# Side-chain preferences at a nanobody interface with SUMO

The starting design is a 121-residue nanobody that lays its CDR3 loop along a strand of the target, small ubiquitin-related modifier (SUMO), and against the neighbouring helix. All structures here are computer models, and every effect on binding is predicted from them rather than measured.

Target sequence: MADGKAKEGVKTENNEHINLKVAGQDGSVVQFKIKRHTPLSKLMKAYCERQGLSMRQIRFRFDGQPINETDTPSQLEMEDEDTIDVFQQQTGGSPL

Starting nanobody: QLQLVESGGGLVQAGGSMRLSCAASGTISLYYMGWHRQAPGKQRELVARIVGDDTDYDDSVKGRFTISRDNTKNTVYLQMNSLKVEDTAVYYCAALPKIVDVYSDDNYEYWGQGTQVTVSS

The predicted pose of the binder on its target:
């Protein structure tokens, strides 16, 4: 099997931690340390516990896209100091 | 695993002063540091905290209490002046990591054992 693609850079960053920010609509920011291959559900659960929120009350987005429970920082191509945005989930079918 | 040890509590007469110390086993600049208190039969309440470069105080202690820190000694202080009988409580040092490590098996907030402050009339 030929390896036809040259590696860029000399260092390989396996499962090393990155720092992510989670920004709330109230202007709050909480920083998290997480490995690149860990499901982001772990970060989302930790955020809810720290802020006293329910997962049902909020949604998490990265680059405007919803984050799925099994997504990892690596899969979403997150980089150090990237920001996840939190939005309150809209309740019930009010017409107004 | 951060450990916090409070000291400096004791008996003091109303109108007196007392300084509490909280010695940390680690680098306190990595944490939001604060003091809480719990009077008999009451819930634990925030007294003072350092958040970034700002300080925040409960209204009942503003102008009388001052929180400070010495990062080189990893120690946080609570200077308490003009003490009142209603300041009688167990005082706890608390530390909240600025960065949450999702793999930590700690509860994300560290507490000391507390130091008793008793203000007599």
């Amino acid at each position: 099997m030929a390896d036809g693609k040259a590696k860029e850079g000399v260092k390989t960053e396996n499962n090393e931690h990155i720092n992510l920010k989670v920004a709330g609509q109230d202007g709050s920011v909480v920083q998290f340390k997480i490995k690149r291959h860990t499901p982001l559900s772990k970060l989302m659960k930790a955020y809810c516990e720290r802020q006293g929120l329910s997962m049902r009350q909020i949604r998490f987005r990265f680059d405007g896209q919803p984050i799925n429970e099994t997504d990892t920082p690596s899969q979403l191509e997150m980089e150090d100091e990237d920001t996840i945005d939190v939005f309150q989930q809209q309740t019930g079918g009010s017409p107004l | 695993q951060l450990q916090l040890v409070e000291s400096g509590g004791g008996l003091v007469q109303a109108g007196g002063s007392m300084r509490l110390s909280c010695a940390a086993s680690g680098t306190i600049s990595l944490y939001y540091m604060g003091w809480h208190r719990q009077a008999p039969g009451k819930q634990r309440e925030l007294v003072a905290r350092i958040v970034g470069d700002d300080t925040d105080y409960d209204d009942s202690v503003k102008g009388r209490f001052t929180i400070s820190r010495d990062n080189t000694k990893n120690t946080v202080y609570l200077q308490m002046n003009s003490l009142k009988v209603e300041d009688t409580a167990v005082y706890y040092c608390a530390a909240l990591p600025k960065i949450v490590d999702v793999y930590s098996d700690d509860n994300y907030e560290y507490w000391g054992q507390g130091t008793q402050v008793t203000v007599s009339s």

Numbering runs sequentially along each chain, without an antibody scheme. The binder's Val100 and Val102 form backbone hydrogen bonds with the target strand at Gln31 and Lys33, much as an added strand joins a sheet. On one side, binder residues Leu96 and Pro97 meet the target's Arg50, and Ile99 rests on the strand. On the other, the binder's Tyr103 reaches a target loop at Thr38. Each candidate carries one or two swaps in the parent sequence, the best binder up to that point.

## The paired strand and its flanks

Candidate 1 combines K98V and D101N, replacing residues that only graze the target's Gln31 and Lys33, respectively. The result is a large predicted loss. No reliable binding pose emerges, and the faint original contacts do not explain why removing these two charges should cost so much.

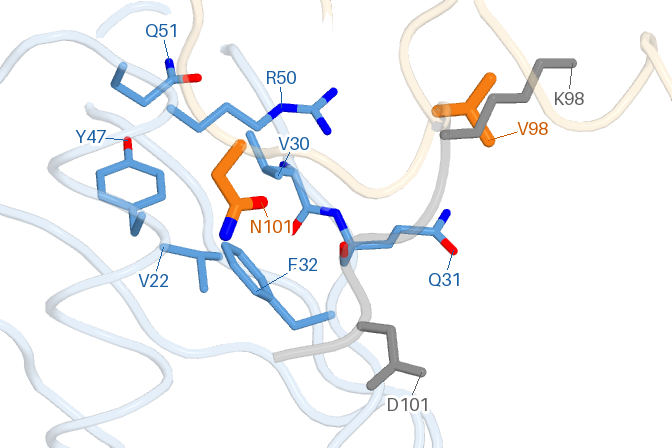
K98V and D101N are overlaid on the parent pose, with old side chains in gray, new ones in orange and target residues, including Gln31, Phe32 and Arg50, in blue. Here and below, any dashes link polar atoms that lie close in one sampled model; only those that persist from model to model count as bonds in the text.

Candidate 2 pairs P97D with Y103H. The backbone of Pro97 hydrogen-bonds to the target's Arg50, while Tyr103 lies against the target's Lys35, Thr38 and Lys42 and hydrogen-bonds to the threonine. The calculation strongly disfavors the pair. The binder cannot be placed with confidence, and either swap could be responsible.

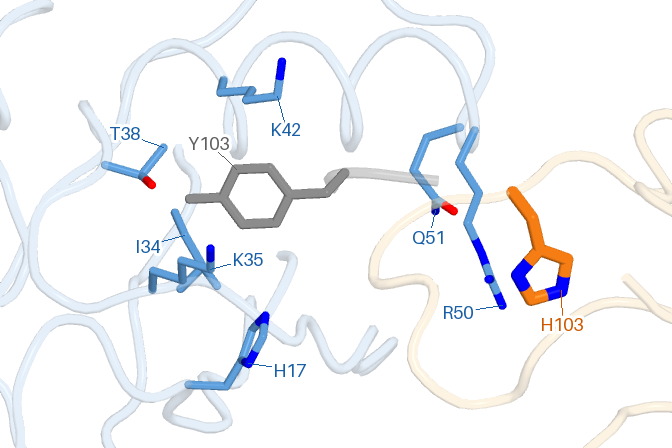
Y103H is overlaid on the parent pose near target residues Lys35, Thr38 and Lys42.

Candidate 3 makes the single swap V100A, at a valine that pairs with the target strand and presses against the target's Phe32 and Arg50. This is predicted to weaken binding greatly, and the model finds no dependable pose. Alanine can form the same backbone bonds, so the likely cost is the loss of valine's nonpolar bulk or its preference for an extended backbone.

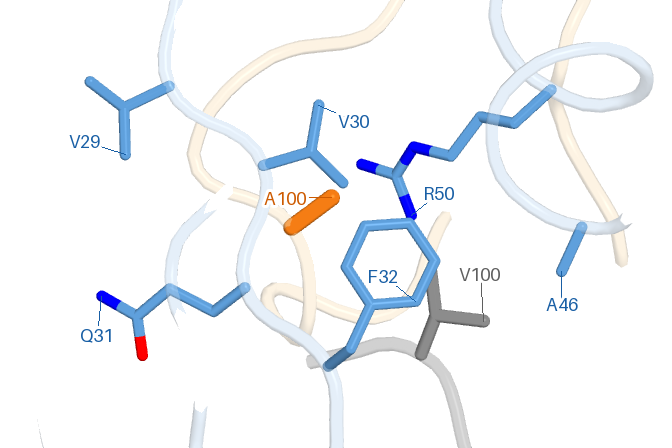
V100A is superimposed on the parent pose beside the target's Gln31, Phe32 and Arg50.

In candidate 4, Y103P replaces the tyrosine at the target's Thr38, and Y108I replaces one that just brushes the target's Glu49. It underperforms badly in silico, leaving the complex uncertain. Proline restricts the backbone and could distort the end of the paired segment, although its effect is not isolated.

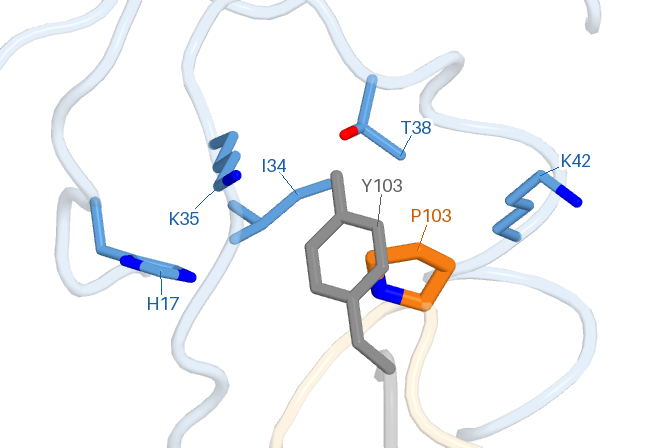
Y103P is shown with the target's Ile34, Lys35, Thr38 and Lys42.

Candidate 5 joins P97D to Y103Q, changing the residues that hydrogen-bond to the target's Arg50 and Thr38. The predicted loss is large, with no trustworthy pose. An aspartate might seem a natural partner for Arg50, but the existing bond uses the binder's backbone, so the new side chain need not point toward the arginine.

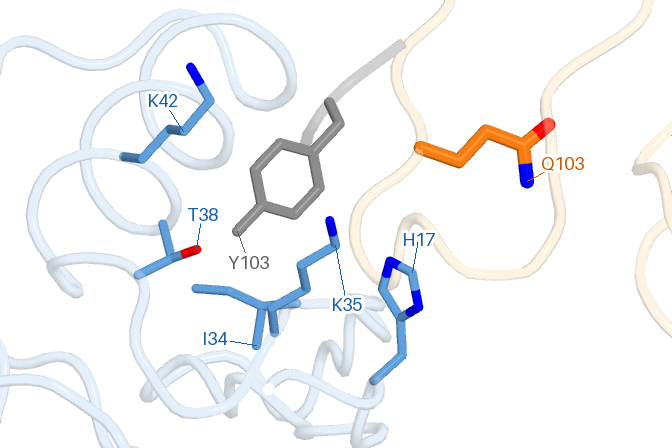
Y103Q is laid onto the parent pose near the target's Lys35, Thr38 and Lys42.

Candidate 6 enlarges both central valines through V100F and V102I. The first contacts the target's Phe32 and Arg50, and the second sits among the target's Ile34, Lys42 and Leu43. Together the swaps are predicted to be very harmful. No clear pose results; crowding between strand and helix is possible, but cannot be assigned to either position.

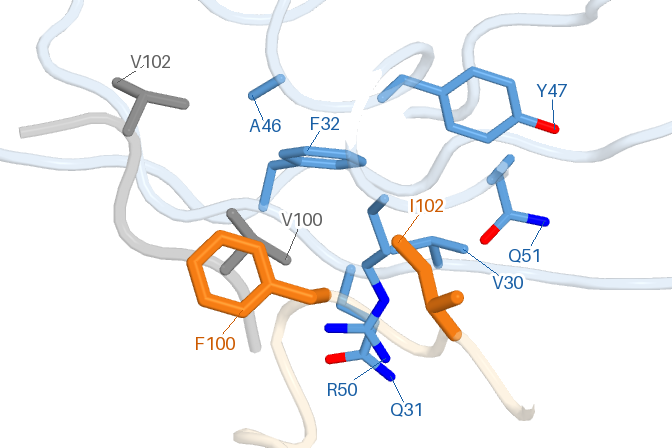
V100F and V102I are overlaid on the parent pose, with target residues including Phe32, Ala46 and Arg50.

Candidate 7 carries K98N alone, at the lysine that lightly touches the target's Gln31. It is heavily disfavored by the calculation and cannot be positioned reliably. Lys98 thus seems to matter more than its contacts suggest, perhaps through its charge or its influence on loop shape.

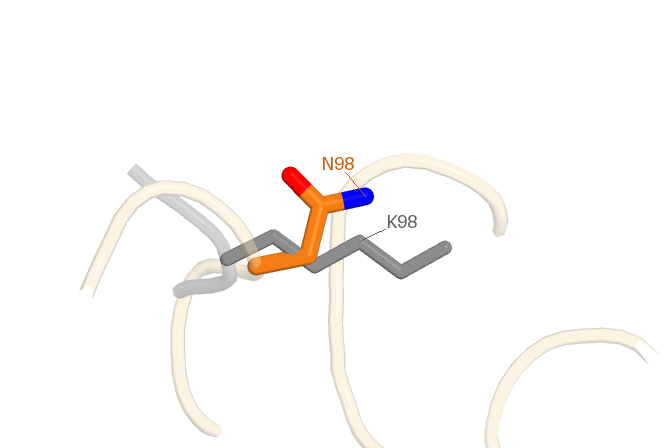
K98N is laid onto the parent pose, with no target residue near enough to be drawn.

Candidate 8 introduces V102W and Y103Q, where the valine faces the target's Ile34 and Leu43 and the tyrosine covers the target's Thr38. Binding is predicted to weaken sharply, and the placement is unreliable. Tryptophan may be too large for the space that valine fills, though the glutamine could also contribute.

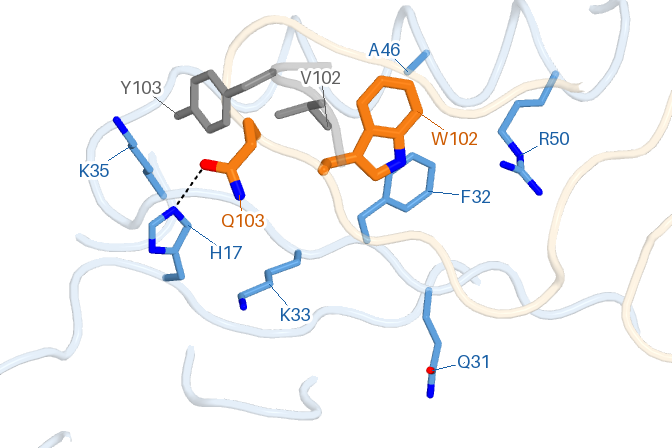
V102W and Y103Q appear with target residues including Phe32, Lys33 and Lys35.

With P97Y, candidate 9 changes only the proline whose backbone bonds to the target's Arg50. A large predicted loss follows, without a convincing pose. Tyrosine could in principle keep that bond, so the ring may be hard to accommodate or may alter the path of the loop.

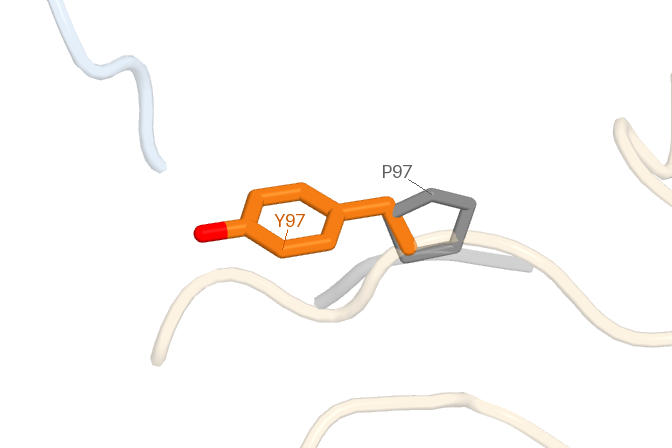
P97Y is superimposed on the parent pose, with no target residue within drawing range.

Candidate 10 applies V100Y to the valine lying against the target's Phe32 and Arg50. It falls far short of the parent sequence in silico, and the model settles on no firm arrangement. Tyrosine apparently fits poorly in this version of the loop, but whether size, shape or its hydroxyl is responsible is unclear.

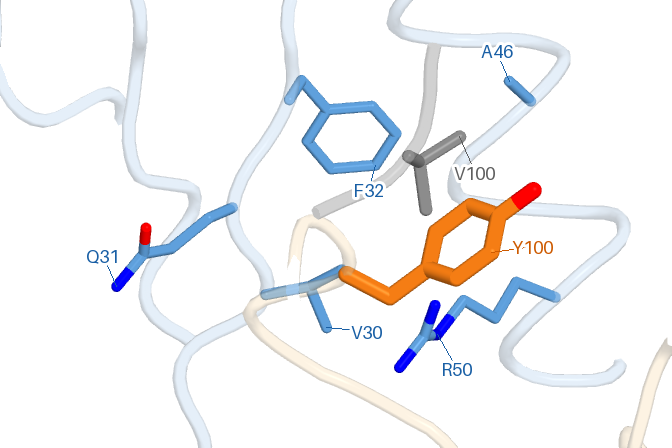
V100Y is overlaid on the parent pose next to the target's Phe32, Ala46 and Arg50.

Candidate 11 combines I99Y, at a residue resting on the target's Gln31 and Phe32, with Y103W, at the contact with the target's Lys35, Thr38 and Lys42. The combination is predicted to be severely harmful. With no credible pose to inspect, neither larger ring can be singled out.

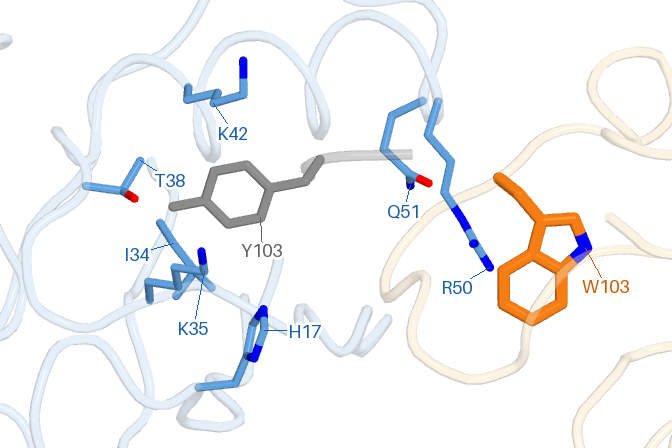
Y103W is laid onto the parent pose among target residues including Lys35, Thr38 and Lys42.

Candidate 12 makes I99M and V100F, replacing two neighbours that both touch the target's Phe32. The calculation disfavors it by a wide margin, and the binding geometry is unresolved. Both swaps remove β-branched residues, which suit extended strands, so the pair may loosen the backbone pairing.

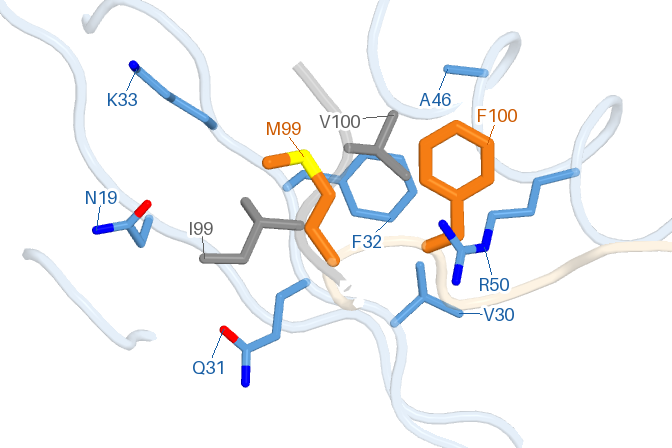
I99M and V100F are superimposed on the parent pose by the target's Gln31, Phe32 and Lys33.

Candidate 13 brings together P97I and Y103M, at the backbone bond to the target's Arg50 and the contact with its Lys35, Thr38 and Lys42. This gives a predicted gain, and both swaps enter the parent sequence. Ile97 keeps the backbone bond, while Met103 lies against Lys35 and Thr38 without the tyrosine's hydrogen bond or its contact with Lys42.

The pose also shifts. The binder's Asp101 now packs against the target's Lys33 and forms a salt bridge with it, and Val102 reaches the target's Phe32, although Val100 loses touch with Arg50. The benefit may come from this reseating of the loop, and neither swap can be credited alone.

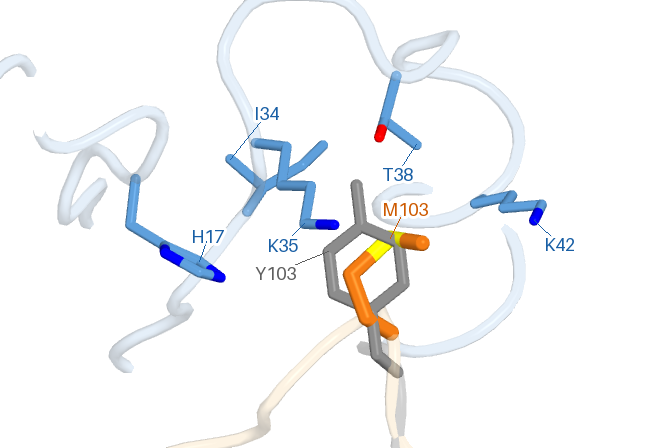
Y103M is shown beside target residues Lys35, Thr38 and Lys42.

## The face toward the target helix

Candidate 14 carries A94L and L96F. The binder's Leu96 contacts the target's Arg50 and its terminal residue, also numbered Leu96, which the binder's Ala94 only skims. The predicted loss is large. No secure pose remains, possibly because the added bulk disturbs the base of CDR3.

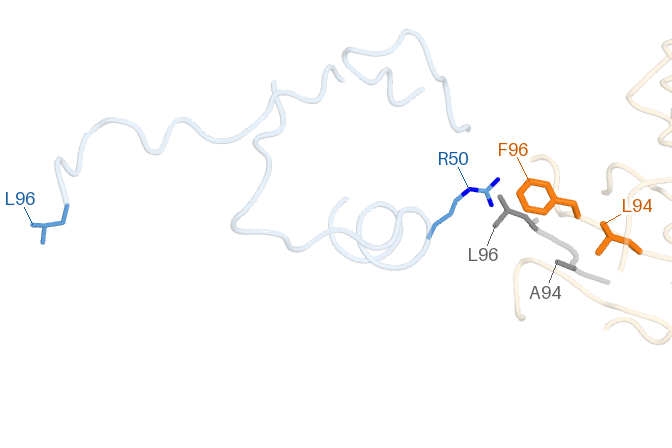
A94L and L96F appear with the target's Arg50 and Leu96.

Candidate 15 makes V100W, where the valine now pairs with the target's Gln31 and Lys33 and packs against its Phe32. The swap is predicted to be harmless but no help, so the parent sequence keeps valine. In a shifted pose, tryptophan retains those interactions and extends to Ala46 and Arg50 on the target helix.

The binder's Ile99 gains contact with the target's Asn19 and Lys33, and Met103 with the target's Lys42. However, the salt bridge from Asp101 disappears, as does the packing of binder Tyr108 on target Ala46, and these changes plausibly cancel. Position 100 can therefore hold a large ring, at least in a loop carrying Ile97 and Met103.

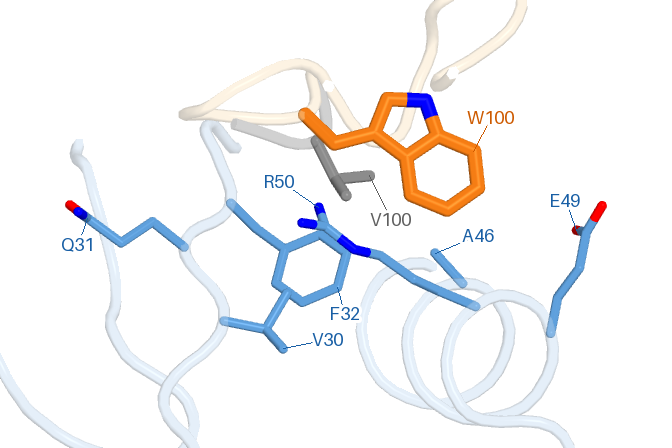
V100W is shown with the target's Phe32, Ala46 and Arg50.

## The Thr38 loop and the interface rim

Candidate 16 introduces M103N at the methionine resting on the target's Lys35 and Thr38. It outperforms the parent sequence in silico and is carried forward. The pose shifts, and Asn103 keeps both contacts while adding hydrogen bonds to Thr38 and to the backbone of Lys35. Because this swap stands alone, it suggests that a short amide suits this polar spot better than a flexible, nonpolar side chain.

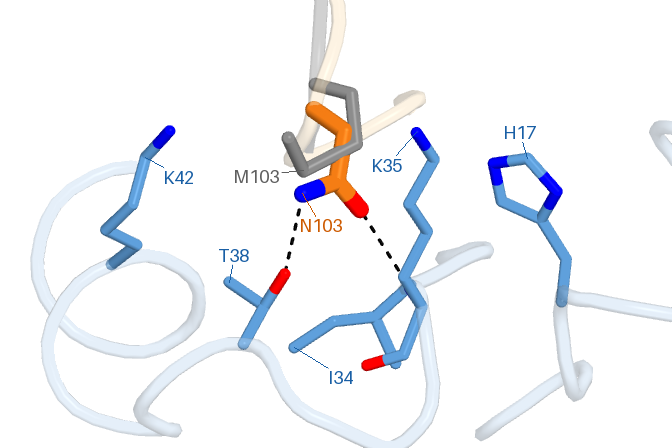
M103N appears alongside target residues Ile34, Lys35 and Thr38.

Candidate 17 combines D101N and Y108H. In the parent sequence, Asp101 lies against the target's Lys33, and Tyr108 against the target's Ala46 and Glu49. The pair is predicted to strengthen binding, and both swaps are kept. Asn101 only grazes the target's His17 and Lys33, His108 retains Ala46 but not Glu49, and the binder's Val100 regains its contact with Arg50. The swapped residues themselves touch less of the target, so their contacts do not explain the gain; better seating of the central segment is one possibility.

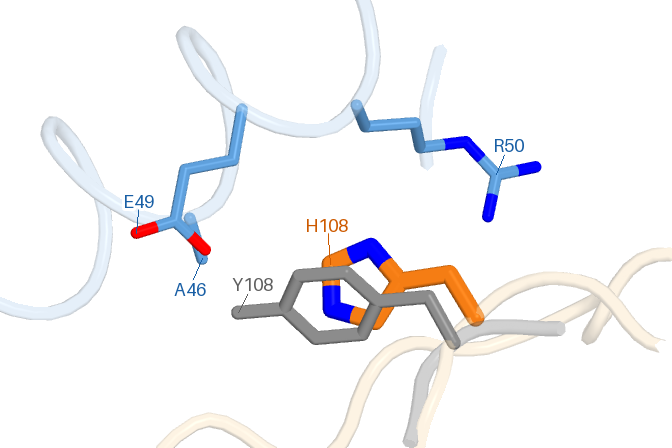
Y108H is shown near the target's Ala46, Glu49 and Arg50.

## The interface as a whole

The best design is candidate 17, which carries P97I, D101N, Y103N and Y108H relative to the start. It far outperforms the starting nanobody in silico, and its interface is modelled with confidence.

Final nanobody: QLQLVESGGGLVQAGGSMRLSCAASGTISLYYMGWHRQAPGKQRELVARIVGDDTDYDDSVKGRFTISRDNTKNTVYLQMNSLKVEDTAVYYCAALIKIVNVNSDDNHEYWGQGTQVTVSS

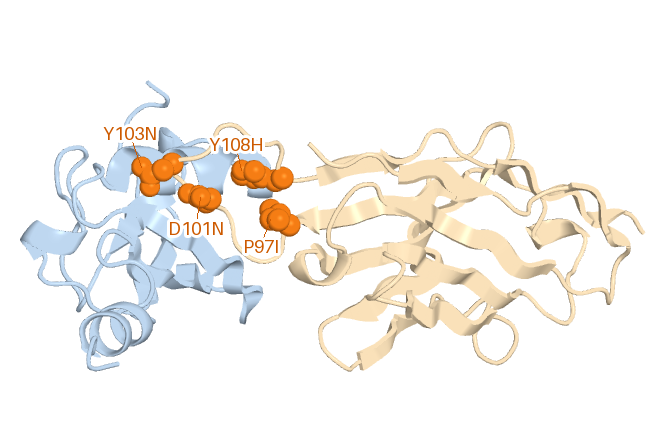
The final complex is shown with the target in pale blue, the binder in pale orange and the side chains that differ from the start as orange spheres.

The predictions favor an extended CDR3 whose backbone pairs with the target's Gln31 and Lys33. Nonpolar, β-branched residues carry this core: binder Ile99 on the target's Gln31 and Phe32, Val100 on its Phe32 and Arg50, and Val102 among its Phe32, Ile34, Lys42 and Leu43. At one end, binder Leu96 and the backbone of Ile97 hold the target's Arg50. At the other, position 103 does best with asparagine, a short side chain that hydrogen-bonds to the target's Lys35 backbone and Thr38. Binder Asn101 and His108 are favored as a pair at the rim.

The predictions argue against shrinking the binder's Val100 to alanine, placing tyrosine at 97 or 100, or replacing Lys98 merely because it makes little contact. Tryptophan at 100 brings no net predicted benefit. Aspartate at 97 and bulkier residues at 94, 96, 99 and 102 also merit caution, although they are disfavored only in combination with other swaps.